An aspartate on a strand of the target, an inorganic pyrophosphatase from Chloroflexota, lies among acidic, basic and aromatic side chains at the site a nanobody faces. Every structure and effect described here comes from prediction, and binding has not been measured.

Target sequence: MTEEFWNFLQQLVDTSQIVIDRPKGSLHPRFPGNKYPVDYGYLKGTASSDLSGVDIWIGSLGKRRVVGVLCTVDLLKRDTELKVLFDCTDEEIHLINSFVNTDDMRAMITKYRV

Starting nanobody: EVQLLESGGGLVQPGGSLRLSCAASGRFFSDGTMGWFRQAPGKGREFVATIIMIVGETYYGDSVKGRFTISRDNSKNTAYLQMNSLRAEDTAVYYCAARNKGFVLSPYEDRYAYWGQGTQVTVSS

Predicted structure:
Amino acid sequence: MTEEFWNFLQQLVDTSQIVIDRPKGSLHPRFPGNKYPVDYGYLKGTASSDLSGVDIWIGSLGKRRVVGVLCTVDLLKRDTELKVLFDCTDEEIHLINSFVNTDDMRAMITKYRV
Amino acid sequence: EVQLLESGGGLVQPGGSLRLSCAASGRFFSDGTMGWFRQAPGKGREFVATIIMIVGETYYGDSVKGRFTISRDNSKNTAYLQMNSLRAEDTAVYYCAARNKGFVLSPYEDRYAYWGQGTQVTVSS
């Protein structure tokens, strides 16, 4: 993946307000035995393929860095989506991956290595 | 695509009740969210209420909490707004809004991808 892609994605995050929809530790509304492992929200004023804001997971690194993307394929909804991994540790990324995989959805992670 | 059809607006006296409906057509999924925003004359759009369709989790704007109830019927892909104890300040165009994924309750209009054309609610004697 080219360095320019990661620089553009970092700039998109840096120039957007992050709004948290689901704080870390909040319960999954359908499966309450599962807790959100990391803050989850969106970039206000941006648009994704579904015409709403770009989704973002915000981890605990504290470096304000994009560290990757999570791409999903949902066979029930017949769609794909890209979500930003921001300030996530490797352990947090692992927890996010486990959290999002369901019977009808799979995710693939591409990490950005500096 | 998702299209939203609002109904149930009208003229009502103060203290009265009204029920709005919003039916989603197209491929709307029940882990999605439906909600209501309103716009009074000369004012910006204000969040009213929102519901996650499959689980029924709700969130209300402070100005309507306790008086309005949002509900749904998943067999019809329809959300309802029961408005009780209506006041003159509830006079507005009420817009249905929807997001087709993600189990998200949001008071922010830019989180919602689909919008109805609005239905007028007028509270006057």

That aspartate is the target's D55. Numbering runs sequentially along each chain, with no antibody scheme. Every swap is in the binder, and each variant is compared with the baseline, the best design so far.

## Variant 1

Q: What do R27T in CDR1 and D110Y in CDR3 do together?

A: The variant is expected to be a much weaker binder, with no reliable pose. R27 only grazes target L76, whereas D110 forms a salt bridge with target K44 and hydrogen bonds to Y42 and the G45 backbone. Losing that carboxylate is the likelier cause, though neither swap is isolated.

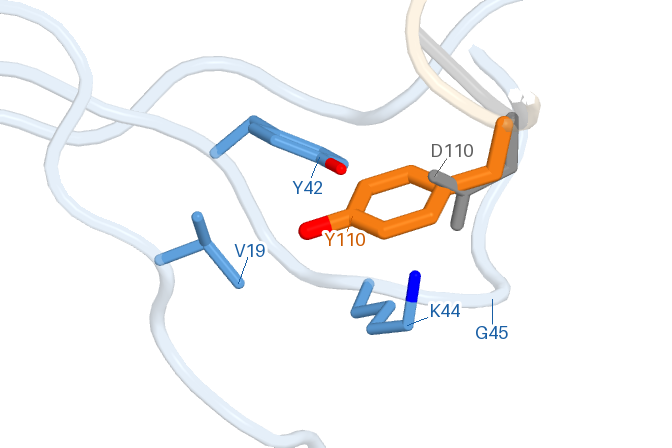
D110Y, laid onto the earlier design's pose near target Y42, K44 and G45, with the old side chain gray, the new one orange and target residues blue. Only one of the repeated predictions is pictured each time, with dashes for its possible hydrogen bonds; the text counts only contacts that most of the models share.

## Variant 2

Q: How does F29T in CDR1 fare with Y108D in CDR3?

A: Far weaker binding is expected, and the model cannot place the nanobody confidently. In the baseline, F29 rests against target L76 and K77, and Y108 against target V19. Small polar groups probably cover these surfaces poorly, but either swap could be responsible.

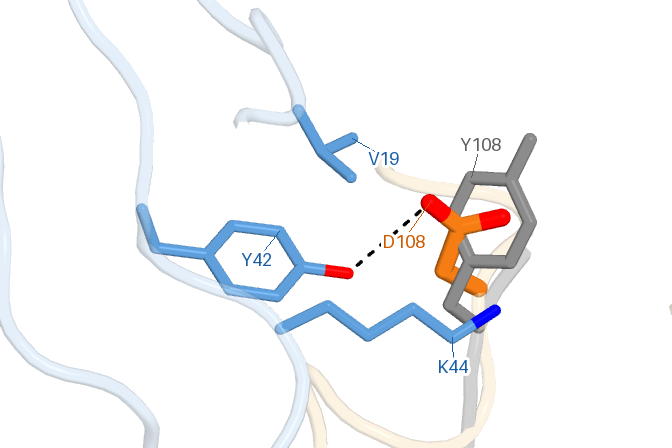
Y108D with target V19, Y42 and K44.

## Variant 3

Q: What follows from V104L in CDR3?

A: This swap alone gives what is expected to be a much weaker binder. V104 lies against target D21, and with leucine no dependable pose emerges. Both are hydrophobic, so shape may matter: leucine branches farther from the backbone.

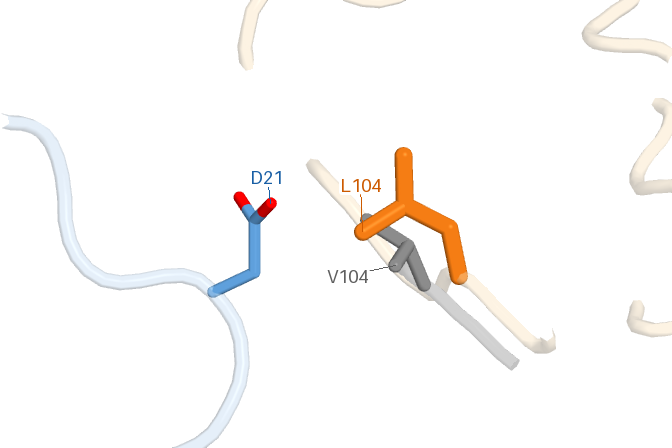
V104L beside target D21.

## Variant 4

Q: What happens with R27N in CDR1 and G102D in CDR3?

A: The variant is expected to be a stronger binder, and both swaps enter the baseline. G102 only brushes target Y36 and K77, while D102 hydrogen-bonds to and packs against target Y40 and forms a salt bridge with K83. These gains seem to outweigh the like charges of target D55 and E81 nearby.

N27 makes no lasting contact. Binder K101 gains a salt bridge to target D55 but stops packing against D50, and binder V55 leaves target R30. The credit cannot be divided between the swaps.

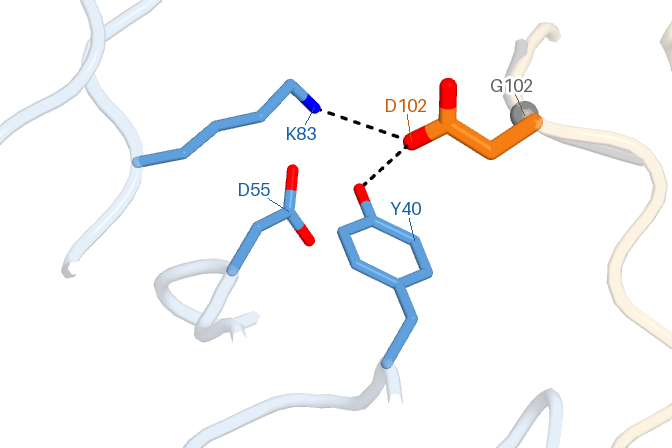
G102D with target Y40, D55 and K83.

## Variant 5

Q: What comes of E57R in CDR2 with V104I in CDR3?

A: The prediction is a far weaker binder with no trustworthy pose. E57 pairs with target R22, so arginine could turn attraction into repulsion. The simultaneous change at 104, against target D21, leaves the cause open.

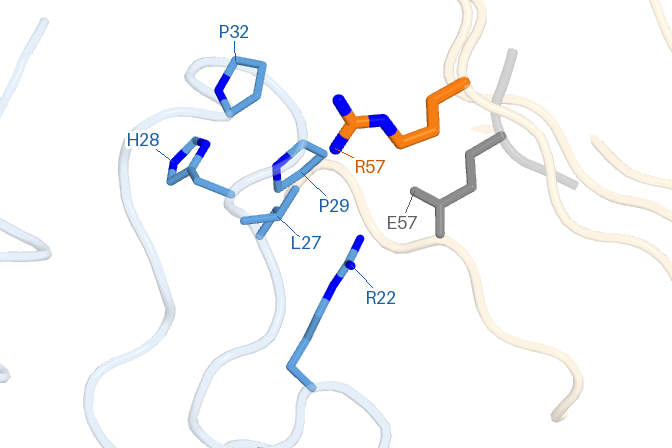
E57R near target R22, H28 and P29.

## Variant 6

Q: How do E57Y in CDR2 and D102P in CDR3 affect the design?

A: Expected binding falls sharply, and the pose becomes uncertain. The swaps remove the carboxylates that pair with target R22 and K83. Proline also cannot keep the side-chain hydrogen bond to target Y40 and may constrain the loop.

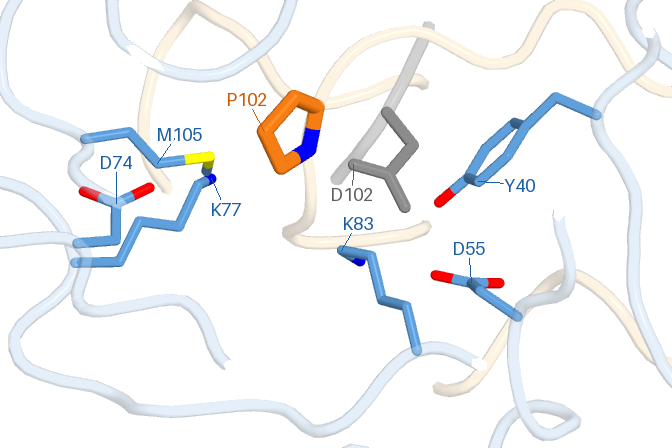
D102P near target Y40, D55 and K83.

## Variant 7

Q: What about I54Y in CDR2 with V104I in CDR3?

A: A stronger binder is expected, and both swaps are carried forward. Y54 packs against target R30, which I54 hardly reaches. I104 keeps the contact with target D21 and adds Y40. Unlike leucine, isoleucine retains valine's branch near the backbone, which may let it extend without disturbing the loop.

Either swap could supply the gain. Since I104 is accommodated here, E57R becomes the main suspect in variant 5.

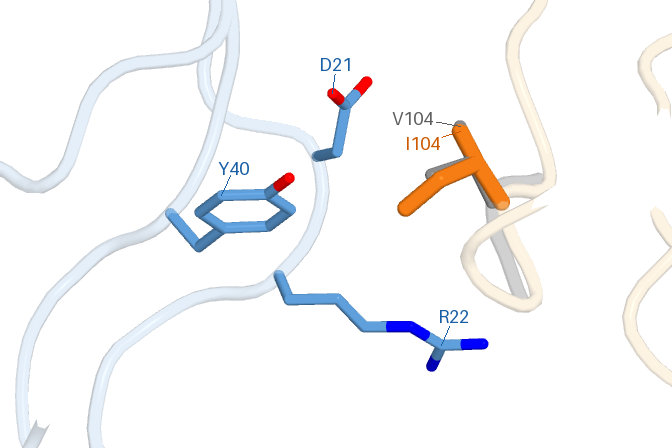
V104I with target D21, R22 and Y40.

## Variant 8

Q: What results from E57Y in CDR2 and F103Q in CDR3?

A: This pair is expected to make a much weaker binder, without a convincing pose. F103 lies against target H28, P29 and R30, a surface that plausibly suits a ring better than a flexible amide. The salt bridge from 57 to target R22 is also forfeited, so the blame is unresolved.

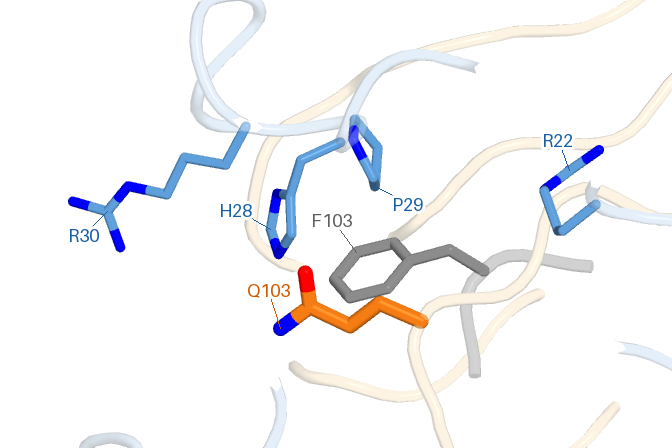
F103Q near target R22, H28, P29 and R30.

## Variant 9

Q: How does CDR3 respond to D102P and I104V?

A: Binding is predicted to weaken greatly, with no settled pose. D102 and I104 both contact target Y40 in the baseline, and D102 pairs with K83. Valine serves at 104 in earlier baselines, which points toward the proline.

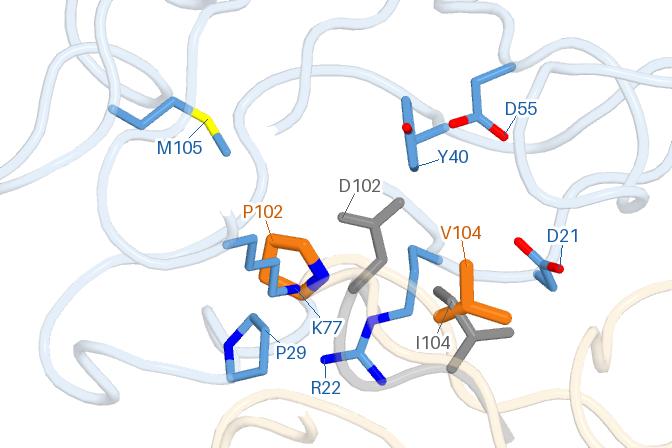
D102P and I104V near target D21, Y40 and D55.

## Variant 10

Q: What does I104R in CDR3 do?

A: It is expected to give a far weaker binder, and no confident placement is found. Arginine might seem a partner for target D21, but isoleucine packs there and against Y40. A long, charged chain probably fits this space badly, particularly with target R22 nearby.

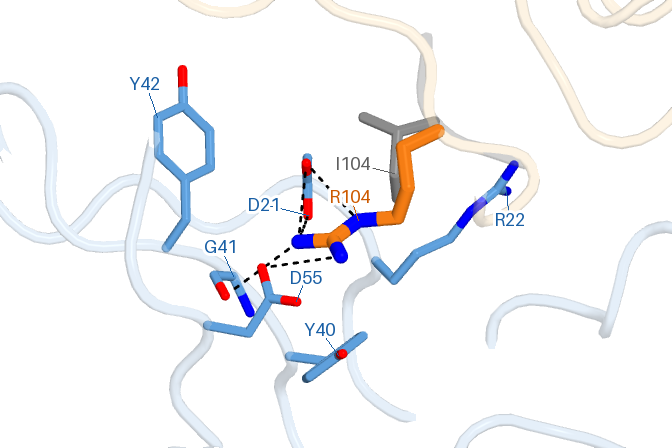
I104R among target D21, R22 and Y40.

## Variant 11

Q: What is the effect of D110N in CDR3?

A: A much weaker binder is expected, although a pose persists. N110 still packs against target Y42 and hydrogen-bonds to the target backbone at G45, and now at T46 and G53. Binder Y108 and R111 also gain contacts, with target Y42 and G41 respectively.

However, the salt bridge to target K44 and the hydrogen bond to Y42 disappear. Asparagine is nearly aspartate's shape, so the charge appears to matter more than the added contacts.

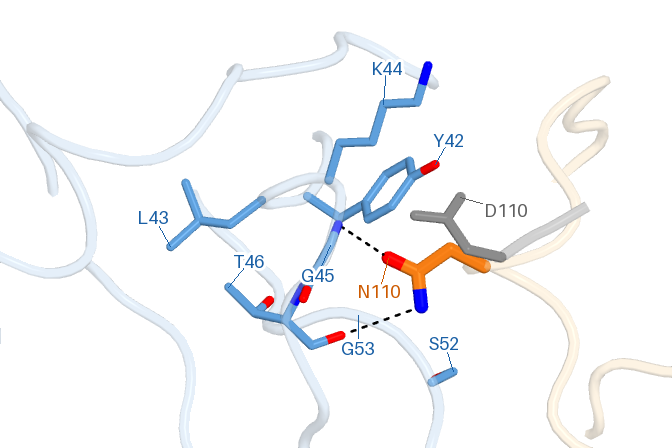
D110N with target Y42, K44, G45, T46 and G53.

## Variant 12

Q: Where do D102Y and R111L, both in CDR3, lead?

A: They lead to far weaker expected binding and no reliable pose. R111 forms salt bridges with target D21 and D55 and packs against Y42, while D102 pairs with target K83. Neutral replacements cannot keep those bridges, and either loss might suffice.

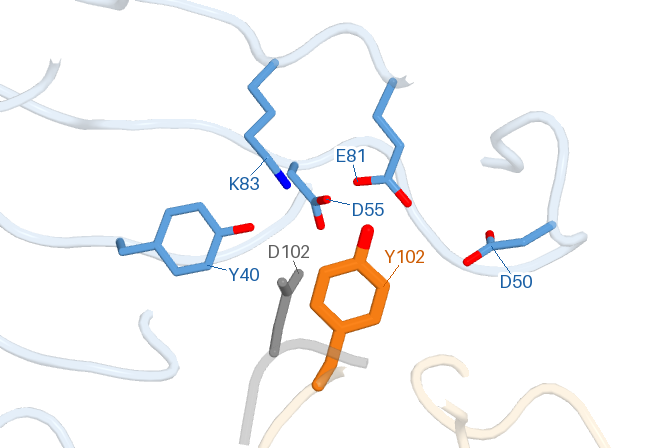
D102Y, laid onto the earlier design's pose near target Y40, D55, E81 and K83.

## Variant 13

Q: How do F103I and D110E in CDR3 compare with the baseline?

A: The variant is expected to be a much weaker binder, and its placement is uncertain. Isoleucine lacks the flat ring that covers target H28, P29 and R30. Glutamate keeps its charge but may overshoot target Y42, K44 and G45. Neither explanation is tested separately.

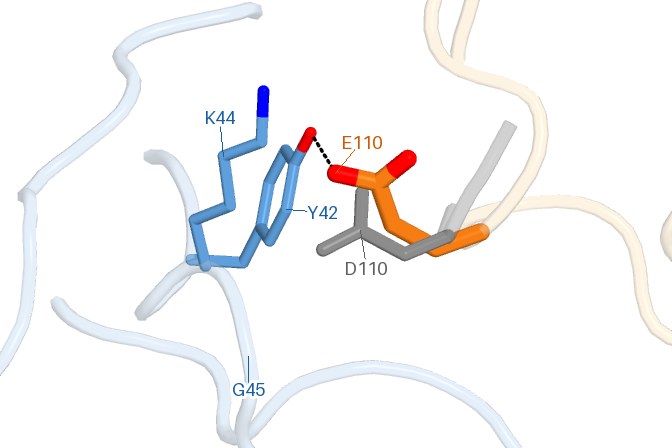
D110E near target Y42, K44 and G45.

## Variant 14

Q: What happens when CDR3 takes K101G and D110S?

A: Predicted binding drops steeply, and no dependable pose remains. K101 bridges to target D50, D55 and E81, which glycine cannot do, and serine has no charge for target K44. Variant 11 suggests that neutralizing 110 could be enough, so the cost of K101G is unknown.

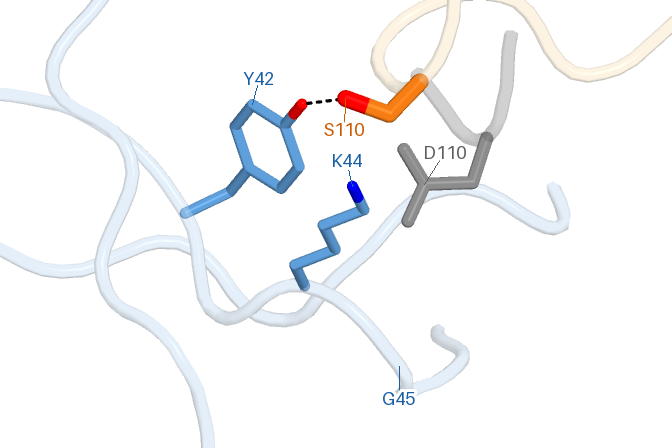
D110S near target Y42, K44 and G45.

## Variant 15

Q: What does S30I in CDR1 change?

A: It is expected to be an equally strong binder, more or less, so the baseline keeps serine. I30 packs against target R30, which serine only skims, but the added contact brings no evident benefit.

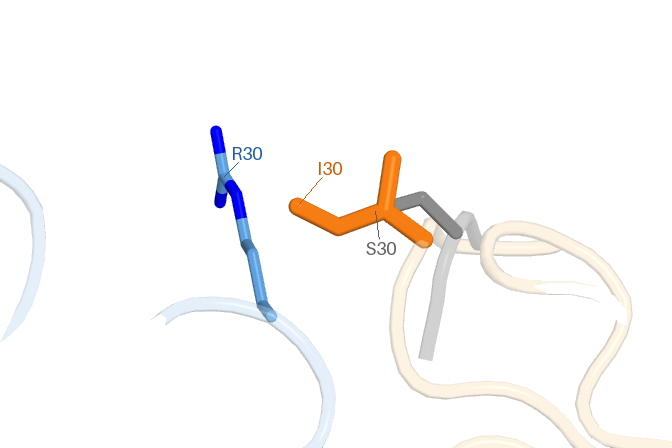
S30I beside target R30.

## Variant 16

Q: How does I52L in CDR2 fare?

A: The variant is expected to be a stronger binder, and the swap is kept. Both side chains pack against target P29. Leucine may fit that ring more comfortably, but the contacts do not explain the gain.

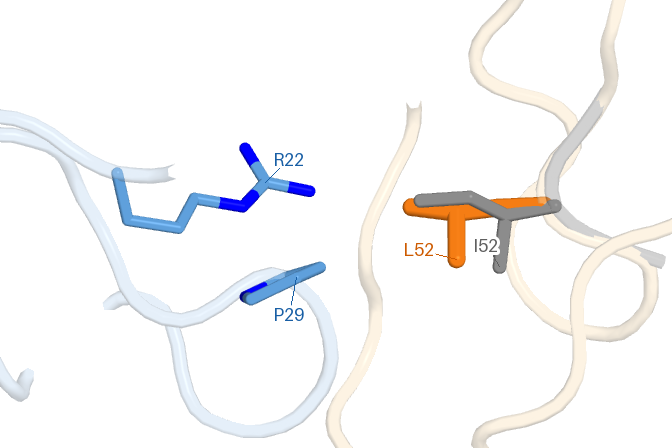
I52L with target R22 and P29.

## The design and its target

The best design overall carries R27N, I52L, I54Y, G102D and V104I. It is expected to be a much stronger binder than the start, though its modelled interface is only moderately confident.

Final nanobody: EVQLLESGGGLVQPGGSLRLSCAASGNFFSDGTMGWFRQAPGKGREFVATILMYVGETYYGDSVKGRFTISRDNSKNTAYLQMNSLRAEDTAVYYCAARNKDFILSPYEDRYAYWGQGTQVTVSS

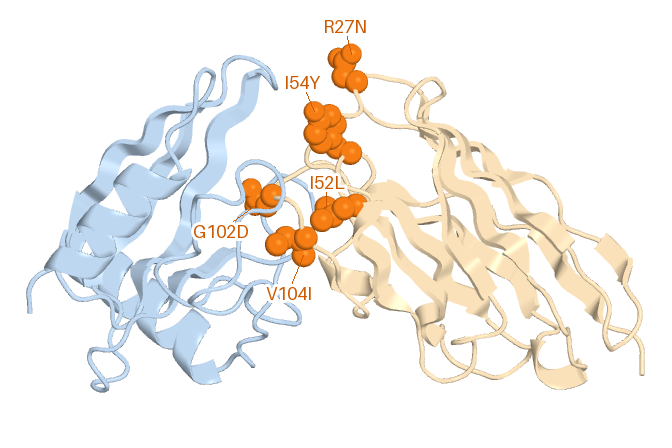
The final complex, with the target pale blue, the binder pale orange and side chains that differ from the start as orange spheres.

The predictions favor a CDR3 that matches the target's mixed charges: binder R99, K101 and R111 around target D55 and its acidic neighbors, D102 toward target Y40 and K83, and D110 toward target Y42 and K44. In CDR2, an acid at 57 complements target R22. Among these charges, only that at 110 is tested alone.

For packing, they favor leucine at binder position 52 against target P29 and a compact, beta-branched residue at 104 against target D21 and Y40. Aromatics at binder positions 29, 103 and 108 also look worth keeping, though that evidence comes from paired swaps. Binder position 30 appears tolerant, and Y54 has no steady contact in the final model.

The predictions most clearly disfavor leucine or arginine at 104 and the loss of charge at 110. Less directly, they argue against proline at 102 and against removing the other salt bridges.